# Mutations in a nanobody designed against a DUF4377 protein

The target was a DUF4377 domain-containing protein from Flavobacteriaceae.

Target sequence: MKLHFILSIFALVFSCNDNSDIPAEEIELRVNSYTVECYGEMEGKCLLVQEGDKIGTEDWEFFYYEDSIEGFDYEPGYMYDLIVRKITVKDPPQDGSSFRYELIRVTSKESV

Starting nanobody, numbered sequentially along the chain: EVQLVESGGGLVQAGGSLRLSCVASGITVENRIFAWYRQPPGNERDWVATIKKERIYYADSVKGRFTVSRDNAKNTLYLQMNSLEPEDTATYYCWDINRNIWGQGTLVTVSS

The two are predicted to dock like this:
């Protein structure tokens, strides 16, 4: 249930939900217990991540392993649930993400 | 039970071509994340390619020579390998990333 997303749902026309500013929001992420190669480099590994309503589905997004979630110490072999701050990057670097993520806390770390 | 079965491996001369198949049962291949890996004799597994929905990522060593495709009607993933080199000799595996399931592998031997 995405209660905080009331800002944009139910056909209420809210200009205040516009992300043109650099707002931060707290969201849930799920991080898979294994990584995948996502580029043609020896060290090009990605985390598999589910955000919000994707959690519990079979859809996974690729997050670049080394820079994906600030403050998060990923350990292969564990499925993680996290609370993170999602921050919109106003002028992202070329090839950079429009978002960056900061760990607030780990809510689950289950051995797989 | 979910299974992946690779086939199409064999002996081929350098410069030749092979097409590998990965037939899935118990799941559909549509909209799932799959990868091809290979294990050269006496070495660790190397990433070859990943397919996520309509995006395909290739290792630099195979770009332009190998092509991944998905046939939803046959529930099959393909790896078309062209311009084969002796360094491509390996057992090739497909991997269902969503369920962390590997196939049994198919051996490709490229002779000079």
């Amino acid at each position: 249930m995405k209660l905080h997303f009331i800002l944009s749902i139910f056909a209420l026309v809210f200009s205040c939900n516009d992300n043109s500013d650099i707002p931060a929001e707290e969201i849930e992420l799920r991080v898979n217990s294994y990584t995948v190669e996502c580029y043609g480099e020896m060290e090009g590994k990605c985390l598999l991540v589910q955000e919000g309503d994707k959690i519990g589905t079979e859809d996974w997004e690729f997050f670049y392993y080394e820079d994906s979630i600030e403050g998060f110490d990923y350990e292969p072999g564990y499925m993680y649930d996290l609370i993170v701050r999602k921050i919109t990057v106003k002028d992202p670097p070329q090839d950079g993400s429009s978002f960056r993520y900061e760990l607030i806390r780990v809510t689950s770390k289950e051995s797989v | 039970e979910v299974q992946l079965v690779e086939s199409g491996g064999g002996l081929v001369q350098a410069g030749g071509s092979l097409r590998l198949s990965c037939v899935a049962s118990g799941i559909t291949v549509e909209n799932r994340i799959f990868a091809w890996y290979r294990q050269p004799p006496g070495n660790e597994r190397d990433w070859v390619a990943t397919i996520k929905k309509e995006r395909i990522y290739y290792a630099d060593s195979v770009k332009g020579r190998f092509t991944v495709s998905r046939d939803n009607a046959k529930n099959t993933l393909y790896l078309q390998m062209n311009s084969l080199e002796p360094e491509d000799t390996a057992t090739y595996y497909c991997w269902d990333i969503n369920r962390n399931i590997w196939g049994q592998g198919t051996l490709v031997t490229v002779s000079s």

All structures and outcomes described here were computational predictions, with no experimental verification.

## Ile33 to Phe, Asn98 to Phe and Arg99 to His

In the starting nanobody, the initial reference, CDR1 residue Ile33 rested on target Phe62. In CDR3, Asn98 hydrogen-bonded to the backbone of target Glu58, and Arg99 formed a salt bridge with its side chain. Replacing all three was predicted to diminish binding. No reliable complex emerged, possibly because both polar links to Glu58 were disturbed.

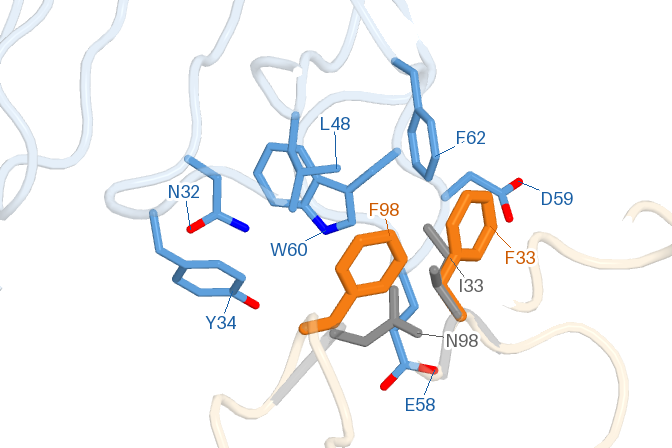
Asn98 to Phe and Ile33 to Phe, overlaid on the reference pose near target Glu58, Trp60 and Phe62, with old side chains gray, new ones orange and target residues blue. These views use one predicted model apiece and draw its polar contacts as dashes; a bond that most other predictions lack is treated as absent in the text.

## Lys53 to Tyr and Asn98 to Tyr

Lys53 in CDR2 had no consistent partner, whereas Asn98 bonded to the target's Glu58 backbone. Two tyrosines here were expected to reduce affinity. The mutant's placement was uncertain, but a bulky ring may have fitted poorly in place of the small amide.

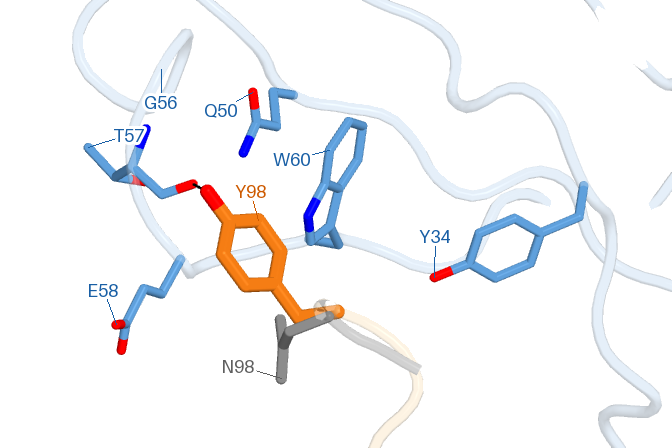
Asn98 to Tyr near target Tyr34, Glu58 and Trp60.

## Asn100 to Tyr

Asn100 in CDR3 lay against target Tyr34. Its mutation alone was predicted to be harmful. Although aromatic rings can stack, no dependable pose resulted, suggesting too little room for another ring.

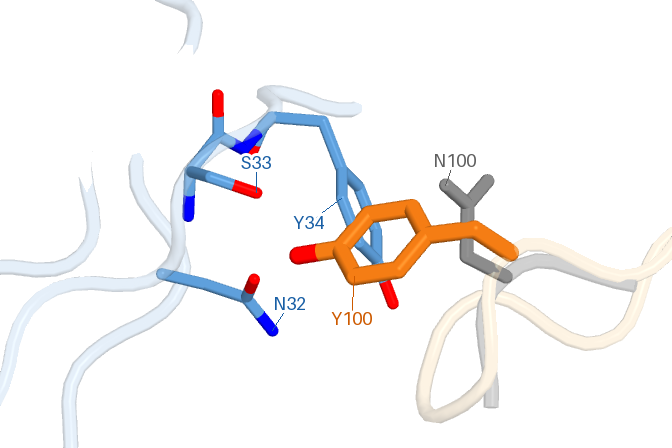
Asn100 to Tyr, overlaid on the reference pose beside target Tyr34.

## Tyr58 to Leu and Asn98 to Lys

The nanobody's Tyr58, in CDR2, only grazed target Tyr39 and Gly40, while Asn98 bonded to the target backbone. This mutant was predicted to diminish binding. Its orientation remained unresolved, and a positive charge near acidic target Glu58 was apparently not enough to offset the changes.

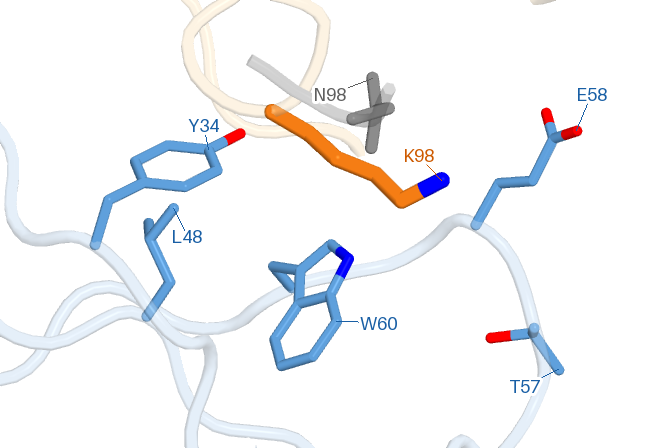
Asn98 to Lys near target Tyr34, Glu58 and Trp60.

## Arg32 to Asn, Trp95 to Gln and Ile97 to Tyr

Arg32 in CDR1 paired with target Glu58. In CDR3, Trp95 and Ile97 covered target Tyr34 and Val36, with Ile97 also reaching Leu48 and bonding to Tyr34 through its own backbone. The three mutations were expected to reduce affinity. No convincing arrangement was found, perhaps because they removed a charge pair and reshaped a hydrophobic contact together.

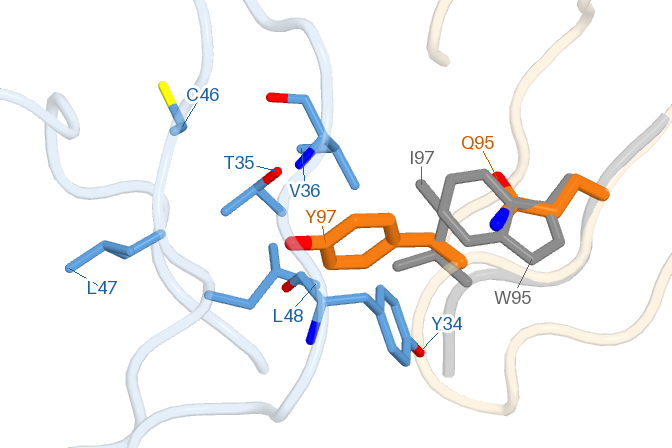
Ile97 to Tyr and Trp95 to Gln, overlaid on the reference pose near target Tyr34, Val36 and Leu48.

## Lys52 to Leu and Tyr57 to Asp

In CDR2, Lys52 touched target Phe62, formed a salt bridge with Glu61 and bonded to the Trp60 backbone. Tyr57 leaned on target Cys38. The double mutant was predicted to boost binding and became the reference.

Leu52 retained only the Phe62 contact. Asp57 lay against target Cys38 and Tyr39 and hydrogen-bonded to the Tyr39 backbone and to Tyr64. Elsewhere, the nanobody's Tyr37 gained a hydrogen bond to target Glu37, while Ile33 and Thr50 lost contact with target Phe62. The aspartate's new bonds plausibly outweighed those the lysine had made, although neither mutation was tested separately.

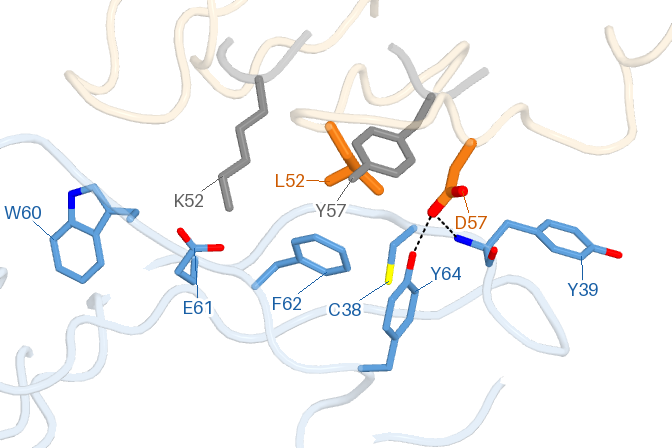
Tyr57 to Asp and Lys52 to Leu near target Cys38, Tyr39, Phe62 and Tyr64.

## Leu52 to Phe, Ile97 to Phe and Asn98 to Thr

Leu52 contacted target Phe62, Ile97 met target Tyr34, Val36 and Leu48, and Asn98 engaged target Glu58 and Trp60. Changing them together was predicted to be very harmful. The complex could not be modelled reliably, and the two larger rings may have crowded sites that suited aliphatic side chains.

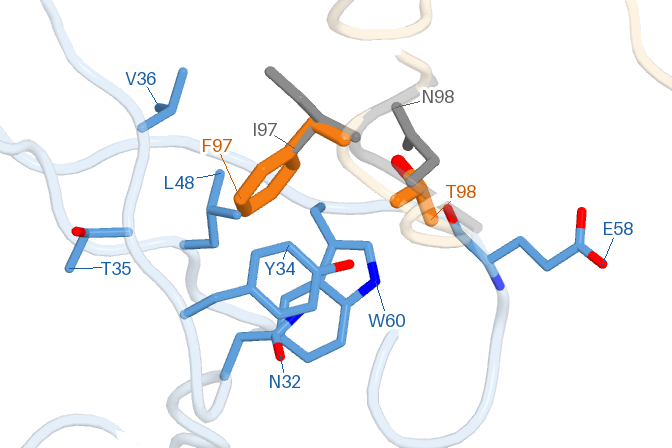
Asn98 to Thr and Ile97 to Phe, overlaid on the reference pose near target Tyr34, Val36, Leu48 and Trp60.

## Asp57 to Pro

Asp57 bonded to the target's Tyr39 backbone and to Tyr64. Proline was expected to reduce affinity sharply. No trustworthy pose remained, probably because its side chain could form neither bond and also constrained the backbone.

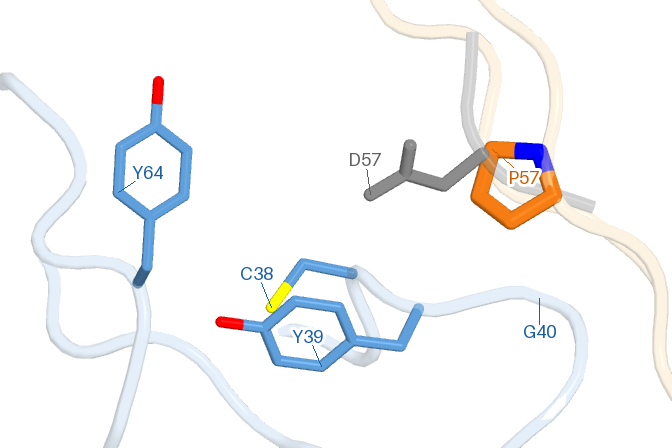
Asp57 to Pro near target Cys38, Tyr39 and Tyr64.

## Ile33 to Leu, Trp95 to Val and Arg99 to Met

Ile33 brushed target Leu48 and Trp60, Trp95 rested on target Tyr34, and Arg99 paired with target Glu58. The mutant was predicted to diminish binding. It adopted a different pose, in which Leu33 skimmed target Phe62, Met99 met target Asp59 and Val95 had no lasting partner. Losing the broad tryptophan ring may have contributed to the shift.

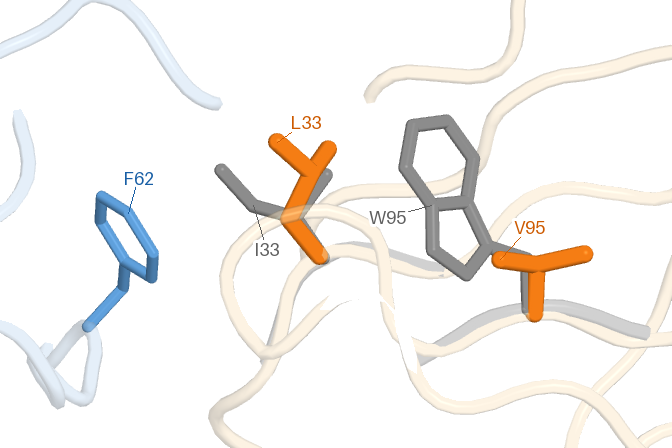
Ile33 to Leu and Trp95 to Val near target Phe62, with the reference overlaid on the mutant's pose.

## Leu52 to Asp, Arg55 to Lys and Arg99 to Lys

Leu52 sat on target Phe62 and Arg99 on target Glu58, while Arg55 in CDR2 bonded to the target's Tyr39 backbone and Tyr64. A large loss of affinity was expected for this combination. It gave no credible pose. Both lysines preserved charge, making the carboxylate beside an aromatic ring the likeliest cause.

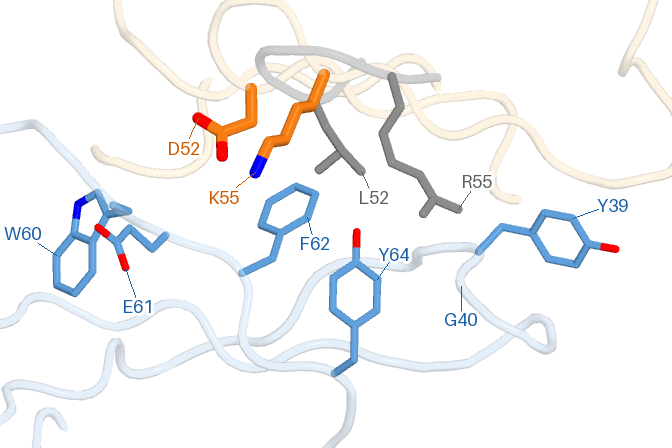
Arg55 to Lys and Leu52 to Asp near target Tyr39, Phe62 and Tyr64.

## Asp57 to Tyr and Arg99 to Lys

This mutant restored the original tyrosine in place of Asp57, which bridged target Tyr39 and Tyr64, and shortened Arg99 beside target Glu58. It was predicted to diminish binding greatly. The docking was uncertain, but the result was consistent with the aspartate having contributed to the earlier gain.

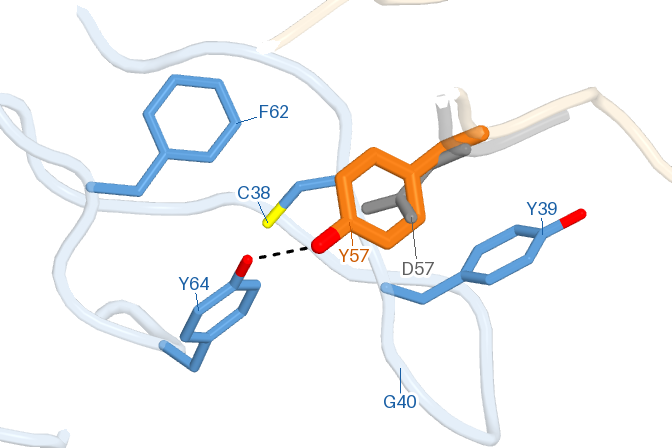
Asp57 to Tyr near target Cys38, Tyr39 and Tyr64.

## Arg55 to Pro

Arg55 hydrogen-bonded to the target's Tyr39 backbone and Tyr64. Its replacement by proline was predicted to be strongly harmful. No clear binding mode survived, which could reflect lost hydrogen bonds, a distorted CDR2 turn or both.

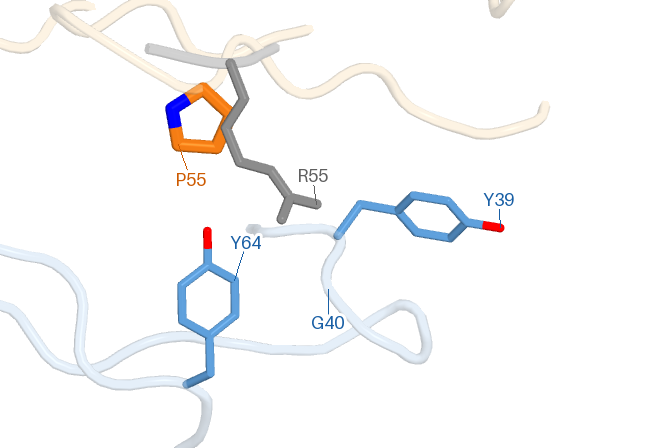
Arg55 to Pro near target Tyr39, Gly40 and Tyr64.

## Leu52 to Phe, Asp57 to Ser and Asn100 to Ile

Leu52 touched target Phe62, Asp57 held target Tyr39 and Tyr64, and Asn100 met target Tyr34. These mutations were expected to reduce affinity substantially. The mutant could not be placed with confidence. Serine may have been too short to replace the aspartate, though the other changes could also have contributed.

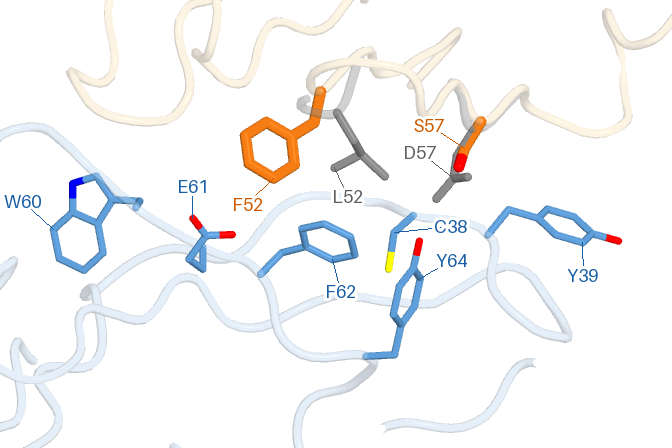
Asp57 to Ser and Leu52 to Phe, overlaid on the reference pose near target Tyr39, Phe62 and Tyr64.

## Arg55 to Gln and Asp57 to Asn

Arg55 and Asp57 each bonded to the target's Tyr39 backbone and Tyr64. Substituting neutral amides was predicted to diminish binding severely. Gln55 hardly reached Tyr64, and Asn57 lay on Tyr39 without hydrogen-bonding to it. The nanobody's framework residue Asp60 also lost its hold on Tyr39. Polarity alone thus seemed insufficient, and this network probably depended on charged groups of suitable geometry.

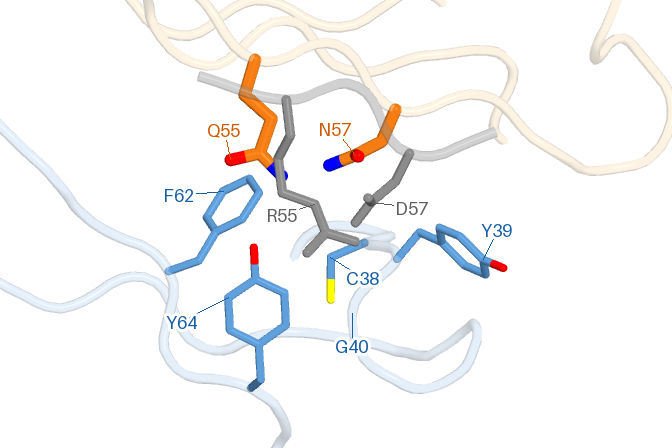
Asp57 to Asn and Arg55 to Gln near target Tyr39 and Tyr64.

## Asp57 to Leu, Trp95 to Leu and Asn98 to Leu

Asp57 bonded to target Tyr39 and Tyr64, Trp95 covered target Tyr34, and Asn98 bonded to the target's Glu58 backbone. Three leucines were predicted to be highly harmful. No well-defined complex formed, presumably because leucine could supply neither the side-chain hydrogen bonds nor a flat ring.

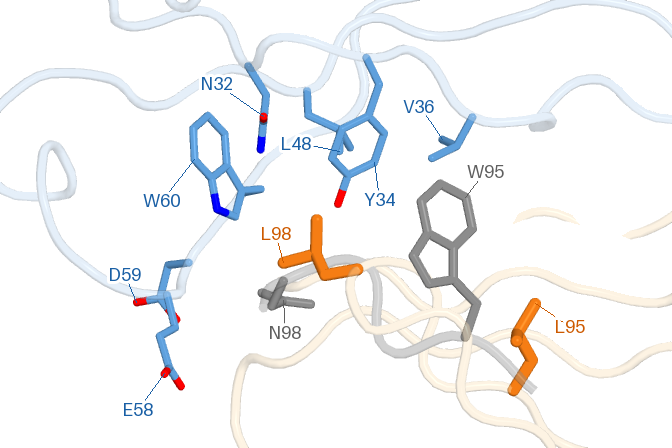
Asn98 to Leu and Trp95 to Leu near target Tyr34, Glu58 and Trp60.

## Arg99 to Val

Arg99 lay along target Glu58 and formed a salt bridge with it. Valine was expected to enhance affinity, and this mutant became the reference. Val99 still touched Glu58, and the nanobody's Lys53 gained a hydrogen bond to the target's Trp60 backbone. The salt bridge was therefore dispensable in the model. A compact residue may have steadied CDR3, but the contacts did not fully explain the gain.

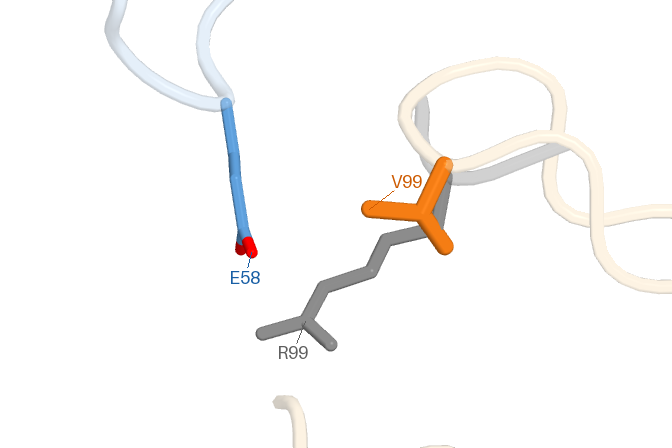
Arg99 to Val beside target Glu58.

## Thr50 to Ser, Arg55 to Lys and Ile97 to Val

Thr50 in CDR2 touched target Val36 and bonded to the Glu37 backbone. Arg55 engaged target Tyr39 and Tyr64, and Ile97 met target Tyr34, Val36 and Leu48. Shortening or trimming all three was predicted to boost binding greatly, and the mutant became the reference.

Ser50 kept its hydrogen bond but left Val36, which the nanobody's Leu52 now reached. Lys55 held Tyr64 but not Tyr39, and Val97 preserved the isoleucine's contacts. Smaller side chains may have allowed a closer fit, although no single mutation could be credited.

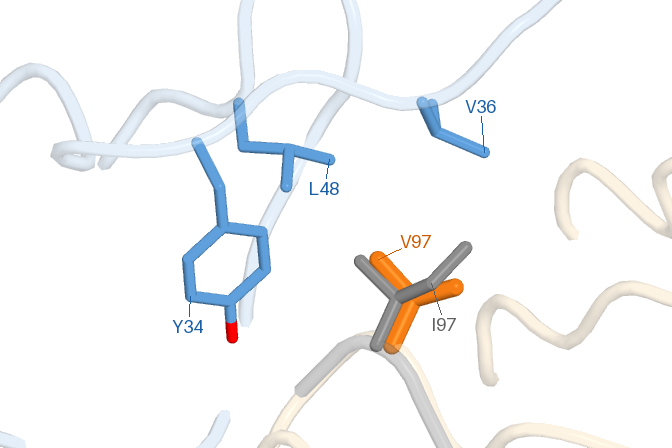
Ile97 to Val near target Tyr34, Val36 and Leu48.

## Leu52 to Asp

Leu52 now spanned target Val36 and Phe62. Aspartate alone was expected to reduce affinity markedly. Asp52 kept Phe62 but lost Val36, while neighbouring Lys53 lost its salt bridge to target Asp59 and its bond to the Trp60 backbone. A negative charge probably suited neither this hydrophobic patch nor its acidic surroundings, which could also explain the earlier Asp52 mutant.

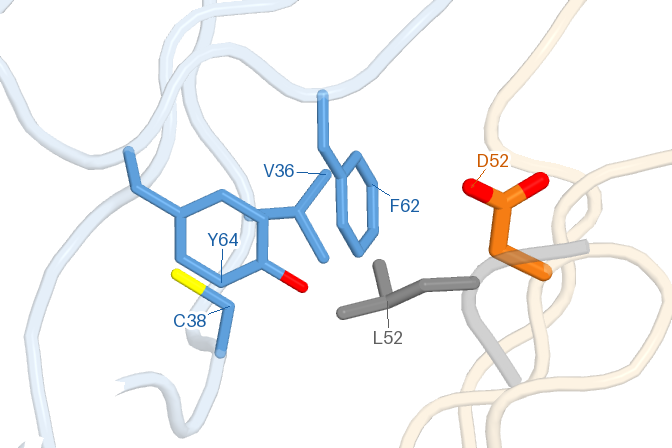
Leu52 to Asp near target Val36 and Phe62.

## The resulting design and the target's preferences

The best design carried Thr50 to Ser, Lys52 to Leu, Arg55 to Lys, Tyr57 to Asp, Ile97 to Val and Arg99 to Val. Its interface was modelled with confidence, and it was expected to bind far better than the starting nanobody.

Final sequence: EVQLVESGGGLVQAGGSLRLSCVASGITVENRIFAWYRQPPGNERDWVASILKEKIDYADSVKGRFTVSRDNAKNTLYLQMNSLEPEDTATYYCWDVNVNIWGQGTLVTVSS

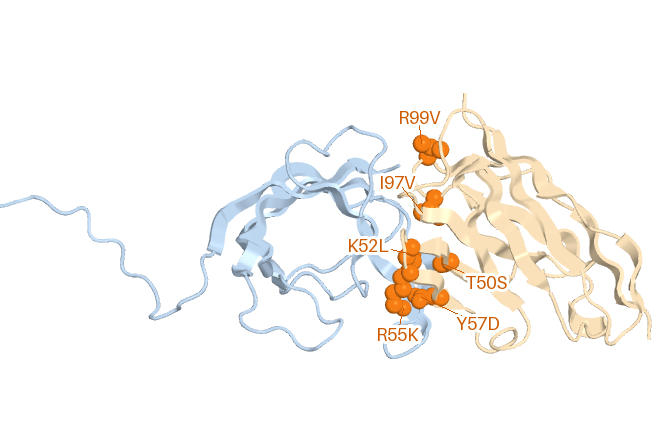
The final complex, with the target pale blue, the nanobody pale orange and the side chains that differ from the start as orange spheres.

In CDR2, the predictions favored aspartate at position 57 and a basic residue at 55, facing target Tyr39 and Tyr64. They favored leucine at 52 over target Val36 and Phe62, and a small hydroxyl residue at 50 for the target's Glu37 backbone. Lys53 complemented target Asp59 and Glu61, while framework Trp47 and Asp60 supported the contact around target Tyr39.

In CDR3, the favored design placed Trp95 and Asn100 against target Tyr34, a small branched residue at 97 on target Val36 and Leu48, and valine at 99 beside target Glu58. It retained Asn98 for hydrogen bonding to the target backbone, although that residue was never changed alone.

The predictions most clearly disfavored proline at 55 or 57, aspartate at 52 and tyrosine at 100. Aromatic rings at 52, 97 or 98 and smaller residues at 95 also fared poorly, but were tested only alongside other mutations.